# Side-chain changes in a minibinder against a bacterial acetyltransferase

The target is [ribosomal protein bS18]-alanine N-acetyltransferase from Pseudomonadota, or possibly one domain of it: MLPADLDEVLALEQSVYPHPWSRGNFSDSLAVGYHAWVLRDQGALAGYFLLMGAPDEAHLLNVSVAAARQGQGLGRYLLDKVAACARGLAAQSLLLEVRPSNERARAIYQRYGFVEIGRRKAYYPAHNGQREDAIVMRVVL

The starting design is a 63-residue minibinder: MYAFRALFEDGGEYYILRVKLKDREEYYRYKELILKAIKRFTSIEDLMDYLRERGLEVYANKN

This is the structural model for those sequences.
């Protein structure tokens, strides 16, 4: 993922999430040197991920598939690429956060082998200035 | 390269703080300092100034 990709990435992000990341959050992620990856199919943006390395673990911060491309196995394909990137960082485990309300993503992560290990209170923005907890999930690599 | 990422509340507004850390040594050196600073400060600008004064590259945007 390069700065020149951000217009397309933001359009995709805004099309698939009720609480999308801002441009500033994507640019900060690139500036700190996160492992940011785009998936293109014949030049069209199909998906992306952002992965943060830490000692002995990696954190999947965002993984997204274009709405028109969902249900075609690209989510699993991207998770396989995330896992390969994390192993390249010598990570022993891969972590993520997910909204309890995001039942589809939770099911995908559970099928991939992620297990819930904890929760973070009031982690995500929600309706009317309210907050939603995050479920923390982990898979051993 | 490693990074530190945290949610920070400033007066009912939420920010994602990001700290760039170049390697494992720098991560372990600064992790506790960053965590203590997050608990100490109530202003995102004061927190960022504090960390920058200690030579850390930091970013923040609203969540």

The site combines a target helix carrying Asn25, Asp28 and Val32, loop residues Tyr34, Pro55 and Asp56, and strand residues including Met52, Leu61, Tyr123 and Arg131. The binder meets this mixed polar and nonpolar surface with its three strands and first helix.

All structures and binding effects described here are computed, not measured. Each trial starts from the working design, meaning the best so far, and is compared with it. Mutations are always in the binder.

## Trial 1: Arg18 to Met

Arg18 to Met is expected to enhance affinity greatly. On the second strand, arginine forms a salt bridge with target Asp28, hydrogen-bonds to target Asn25 and lies against target Val32 and Tyr34. Methionine gives up the polar bonds but keeps the last two contacts, suggesting that this patch prefers a flexible, nonpolar side chain.

Among other shifts, binder Ala3 and Lys20 gain hydrogen bonds to the backbone of target Gly53 and Ala31, respectively, while binder Lys62 loses its bond to target Asn25. Met18 is carried forward.

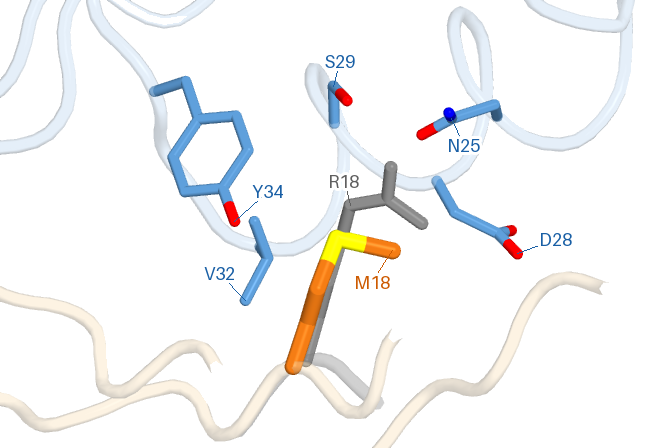
Arg18 to Met, with the old side chain gray, the new one orange, and target residues including Asp28, Val32 and Tyr34 blue. Each close-up shows one of several predicted models, with close polar atoms joined by dashes; a bond that most other predictions lack is treated as absent in the text.

## Trial 2: Tyr14 to Asp

With Tyr14 to Asp, the design is expected to be a much weaker binder. The second-strand tyrosine rests against target Arg131, whereas the variant cannot be placed reliably on the target. Aspartate offers a complementary charge, but probably cannot replace the ring's broad packing surface. Tyr14 stays.

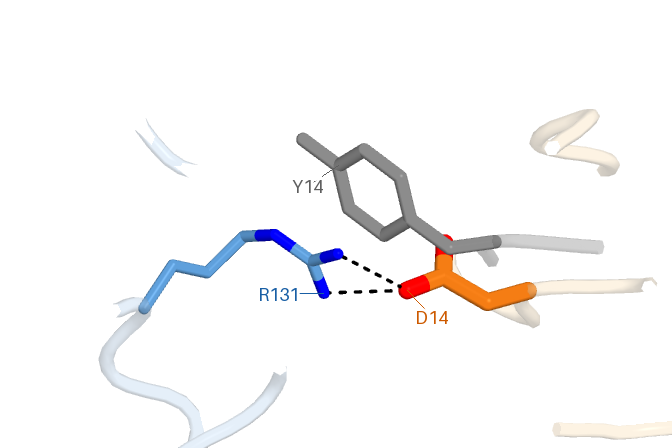
Tyr14 to Asp beside target Arg131.

## Trial 3: Asn63 to Val

Asn63 to Val underperforms in silico. In the working design, this terminal residue hydrogen-bonds to target Arg131 through both backbone and side chain. Valine only grazes target Pro125 and Arg131. Its side chain cannot hydrogen-bond, which plausibly contributes to the loss, and Asn63 is retained.

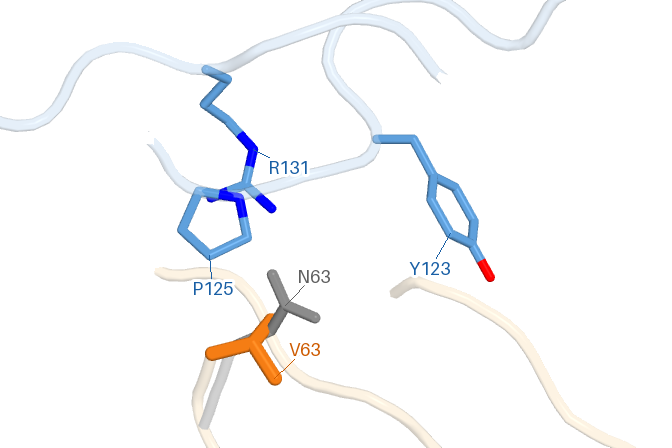
Asn63 to Val with target Tyr123, Pro125 and Arg131.

## Trial 4: Tyr59 to Arg

Changing Tyr59 to Arg is expected to reduce affinity sharply. Both side chains reach from the third strand to target Asp28, Ala31 and Val32, and arginine adds a salt bridge to that aspartate. However, binder Ala3 and Lys20 lose their hydrogen bonds to the target backbone. A rigid ring may seat the binder against this helix better than a flexible, charged chain, so Tyr59 remains.

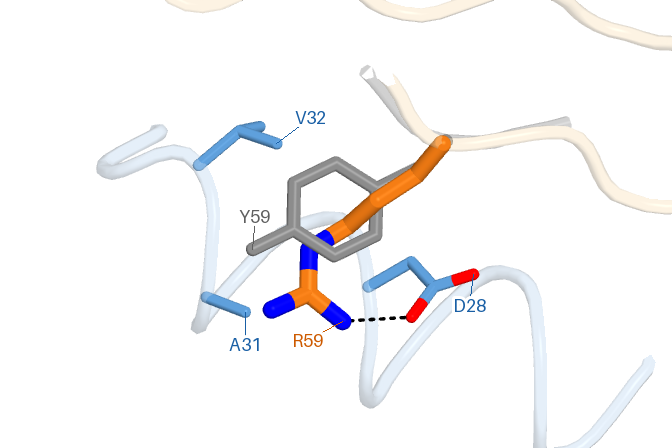
Tyr59 to Arg with target Asp28, Ala31 and Val32.

## Trial 5: Ile16 to Glu and Leu21 to Ile

Together, Ile16 to Glu and Leu21 to Ile are expected to help. Neither second-strand position touches the target consistently, before or after. Elsewhere, the backbone of binder Met1 gains a hydrogen bond to target His35, and binder Arg5 gains a salt bridge to target Glu97 while nearing the like charge of target Arg120. Binder Lys20 loses its bond to target Ala31.

The benefit appears indirect and cannot be assigned to either mutation alone. Both join the working design.

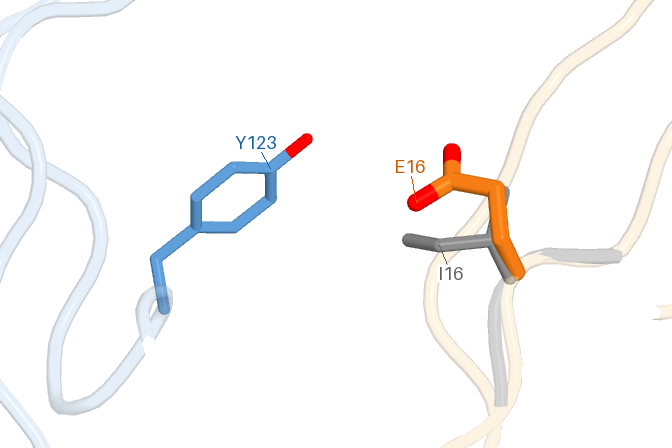
Ile16 to Glu with target Tyr123.

## Trial 6: Arg5 to Phe

Arg5 to Phe is expected to hurt badly. From the first strand, arginine lies against target Met52 and Leu61, pairs with target Glu97 and hydrogen-bonds to target Tyr123. The variant has no dependable binding geometry. Phenylalanine could supply nonpolar surface but neither polar bond, a likely reason for the drop. Arg5 is kept.

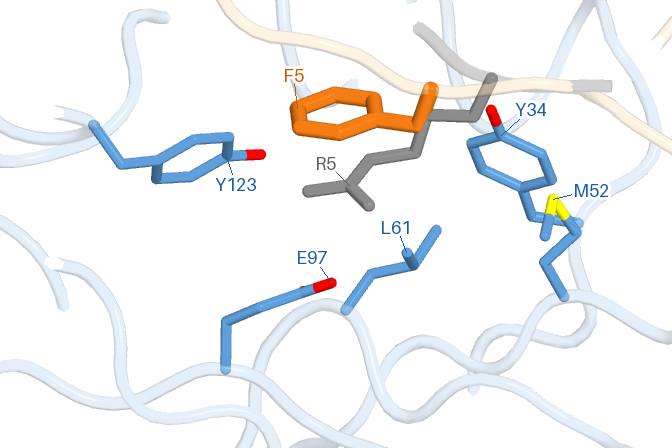
Arg5 to Phe among target Tyr34, Met52, Leu61, Glu97 and Tyr123.

## Trial 7: Arg54 to Asn

The variant carrying Arg54 to Asn outperforms the working design in silico. This position is on the second helix, where neither side chain makes lasting contact with the target. The contacts do not explain the gain. Asn54 is carried forward.

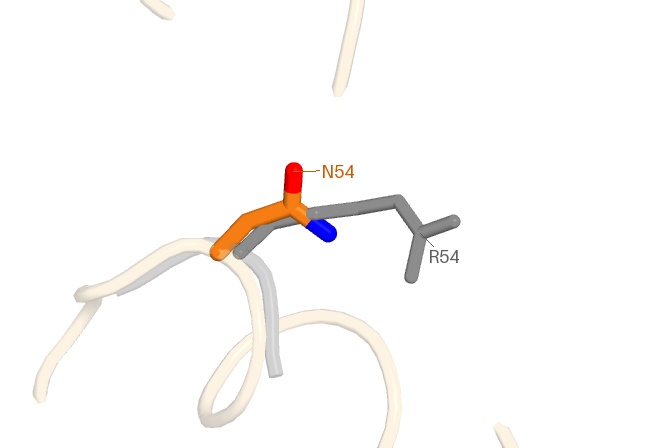
Arg54 to Asn, with no target residue near enough to draw.

## Trial 8: Met18 to Arg

A large reduction in affinity is expected from Met18 to Arg, which restores the starting residue. Methionine now touches target Asp28, Ser29, Val32 and Tyr34. Arginine keeps only the last two and does not recover its original salt bridge. A charge beside this nonpolar patch is probably costly, in agreement with trial 1. Met18 stays.

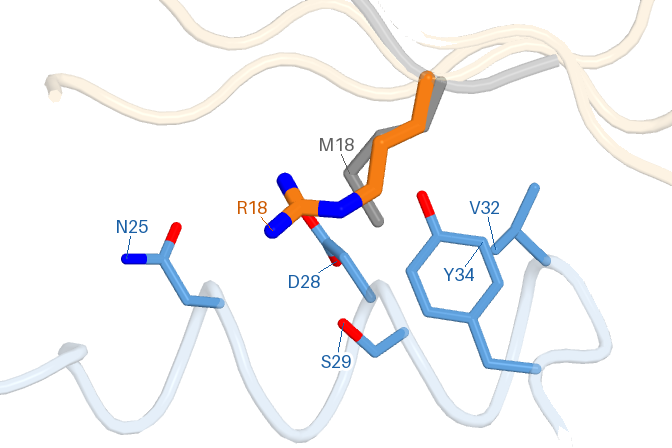
Met18 to Arg with target Asn25, Asp28, Ser29, Val32 and Tyr34.

## Trial 9: Arg24 to Tyr

Arg24 to Tyr underperforms by a wide margin in silico. On the first helix, arginine touches target Pro55 and forms a salt bridge with target Asp56, while tyrosine holds neither contact. Binder Met1 also loses its bond to target His35, and binder Met18 loses contact with target Ser29 and Val32. These wider losses suggest that the bulky ring disturbs how the binder sits. The mutation is dropped.

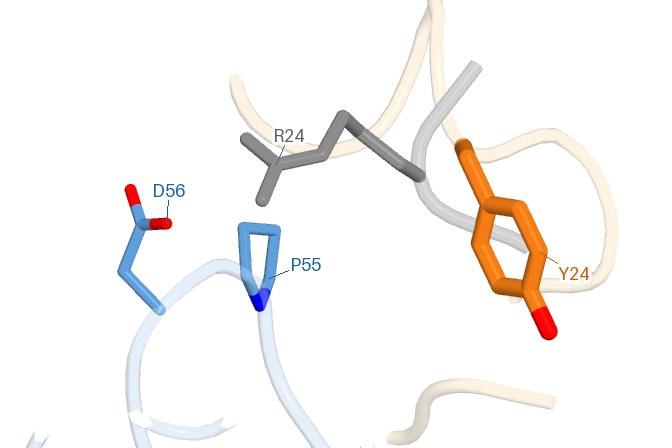
Arg24 to Tyr beside target Pro55 and Asp56.

## Trial 10: Met18 to Gln

Met18 to Gln is expected to give a far weaker binder. Glutamine hydrogen-bonds to target Tyr34 and rests against it, but loses methionine's other three contacts. Binder Asn61 shifts its backbone partner from target Asn25 to Gly24, and the links to target His35 and Glu97 disappear. Since glutamine and methionine are similar in size, polarity is the likely problem. Met18 is retained.

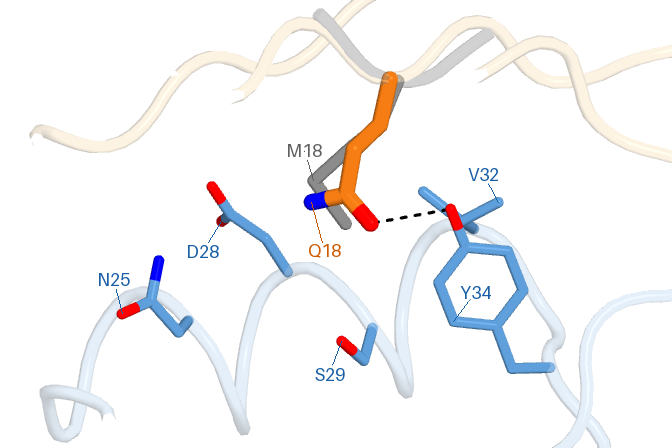
Met18 to Gln with target Asn25, Asp28, Ser29, Val32 and Tyr34.

## Trial 11: Tyr27 to Ile

The mutation Tyr27 to Ile is expected to reduce affinity greatly. This first-helix tyrosine meets target Pro55, as do binder Tyr2 and Tyr28. With isoleucine, the complex cannot be modelled with confidence. Aromatic faces pack well against proline rings, and a shorter, branched side chain may not reproduce that fit. Tyr27 stays.

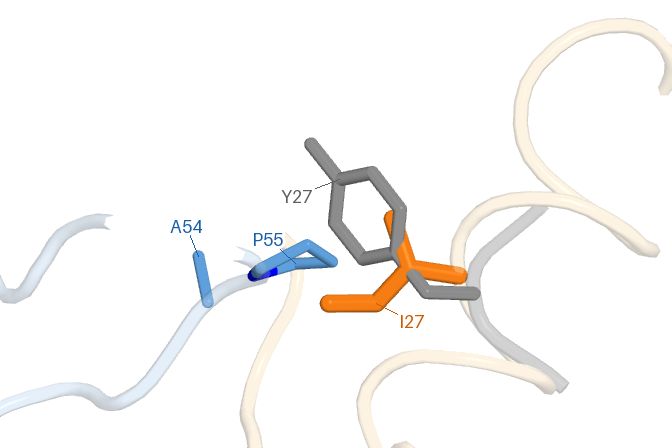
Tyr27 to Ile, laid onto the earlier design's pose, with target Ala54 and Pro55.

## Trial 12: Glu57 to Ile

Glu57 to Ile is expected to leave affinity about the same. The loop glutamate only brushes target Ala31, and isoleucine finds no steady partner, so there seems to be little at stake here. The working design keeps Glu57.

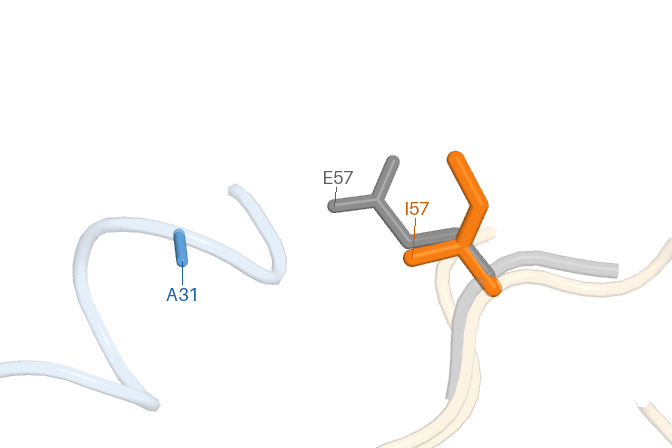
Glu57 to Ile near target Ala31.

## Trial 13: Arg5 to Phe

Arg5 to Phe, now made with Asn54 present, again underperforms severely in silico. Arginine's contacts with target Met52, Leu61, Glu97 and Tyr123 give way to an uncertain placement of the binder. The repeat supports the inference that nonpolar bulk alone is insufficient here, and Arg5 remains.

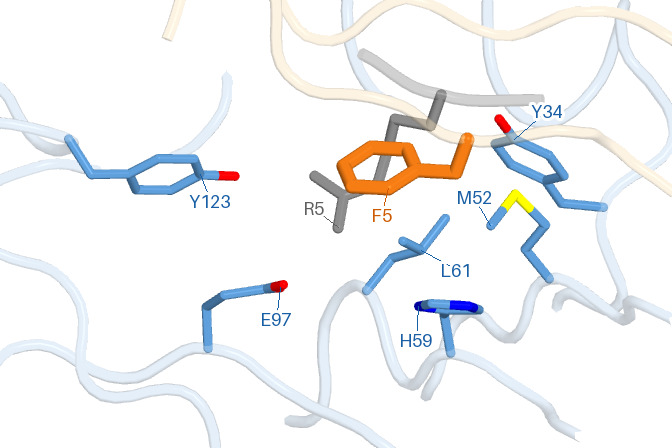
Arg5 to Phe with target residues including Met52, His59, Leu61, Glu97 and Tyr123.

## Trial 14: Ala3 to Tyr and Lys20 to Ile

Combining Ala3 to Tyr with Lys20 to Ile is expected to hurt greatly. The first-strand alanine fits against target Tyr34 and Met52, with its backbone bonded to that of target Gly53. The second-strand lysine lies on target Val32 and, in the current working design, again bonds to the backbone of target Ala31.

No reliable arrangement emerges for the variant. Tyrosine may crowd a tight space, and isoleucine cannot make lysine's hydrogen bond, but their effects cannot be separated. Neither is kept.

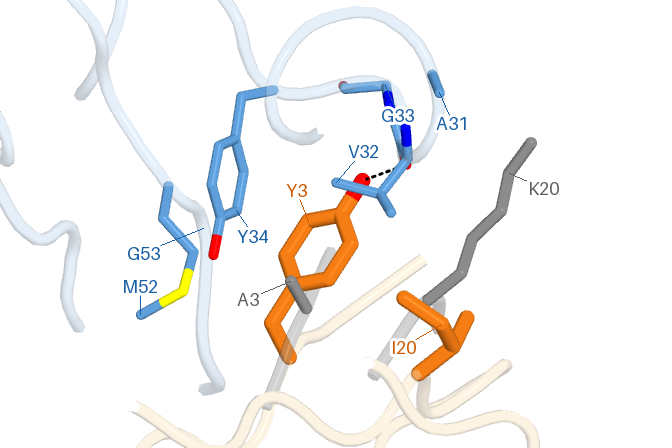
Ala3 to Tyr and Lys20 to Ile with target residues including Ala31, Val32, Tyr34, Met52 and Gly53.

## Trial 15: Arg24 to Ala

Arg24 to Ala roughly matches the working design in silico. Alanine still touches target Pro55 but loses the salt bridge to target Asp56. That bridge therefore seems dispensable, and tyrosine's poor showing in trial 9 more likely reflects its shape. With no clear gain, Arg24 stays.

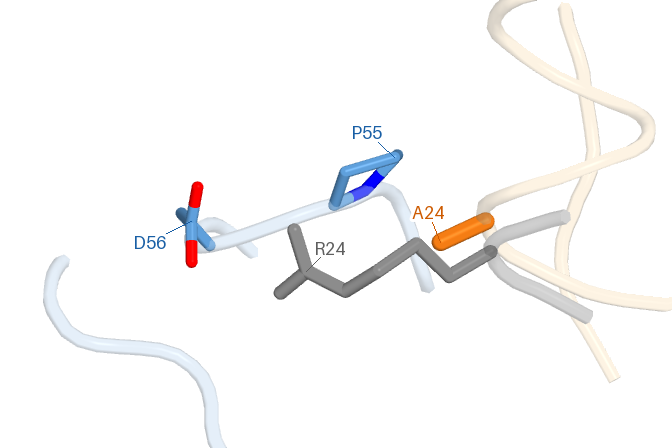
Arg24 to Ala beside target Pro55 and Asp56.

## Trial 16: Leu7 to Phe

Little change in affinity is expected from Leu7 to Phe. Either side chain extends from the first strand onto target Tyr123, suggesting that both supply enough nonpolar surface. Binder Asn63 trades its hydrogen bond to target Arg131 for one to the backbone of target Tyr123. Leu7 is retained.

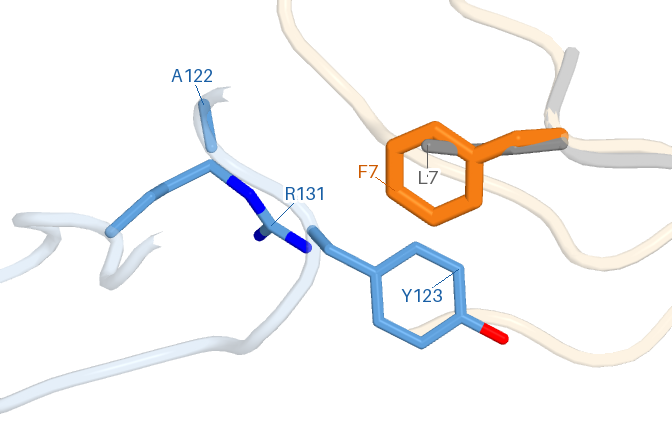
Leu7 to Phe with target Ala122, Tyr123 and Arg131.

## Trial 17: Tyr14 to Glu

Tyr14 to Glu is expected to reduce affinity. Glutamate replaces the ring's packing against target Arg131 with a salt bridge. Its extra reach may explain why the penalty is milder than with aspartate, although the two trials start from different designs. Neither acid matches tyrosine, which stays.

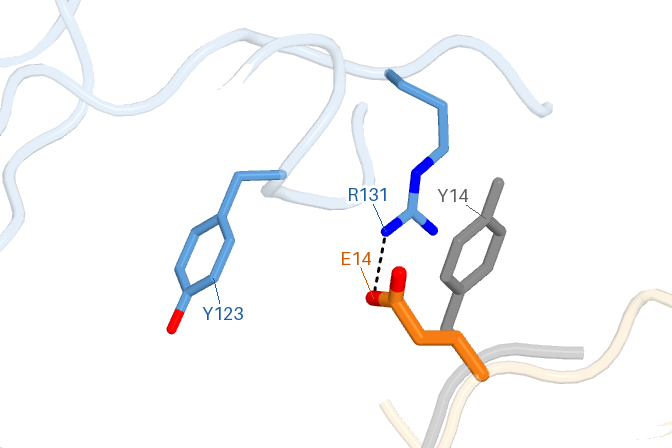
Tyr14 to Glu with target Tyr123 and Arg131.

## The final design

The best design overall carries Ile16 to Glu, Arg18 to Met, Leu21 to Ile and Arg54 to Asn: MYAFRALFEDGGEYYELMVKIKDREEYYRYKELILKAIKRFTSIEDLMDYLRENGLEVYANKN

It is expected to be a much stronger binder than the starting design, and its interface is predicted with confidence.

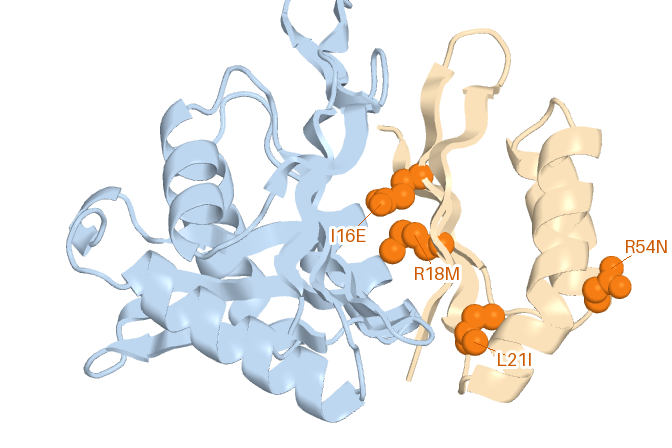
The final complex, with the target pale blue, the binder pale orange and side chains that differ from the start as orange spheres.

## What this target wants from a binder

The predictions favor nonpolar methionine at binder position 18, against target Val32 and Tyr34, over arginine or glutamine. They favor tyrosine at binder positions 14, 27 and 59, facing target Arg131, target Pro55 and the target helix, respectively. Polar groups are preferred at binder Arg5, which combines packing with bonds to target Glu97 and Tyr123, and at binder Asn63, which bonds to target Arg131.

Small Ala3 and hydrogen-bonding Lys20 in the binder are best retained, though they are tested only together. Away from steady target contact, the predictions also favor binder Asn54 and the Glu16 and Ile21 pair. The binder tolerates phenylalanine at 7, alanine at 24 and isoleucine at 57.

The predictions argue against an aromatic ring at binder position 5 or 24, and against trading a well-packed side chain for a salt bridge. At positions 14, 18 and 59, a design with such a bridge is expected to bind more weakly than its counterpart with tyrosine or methionine.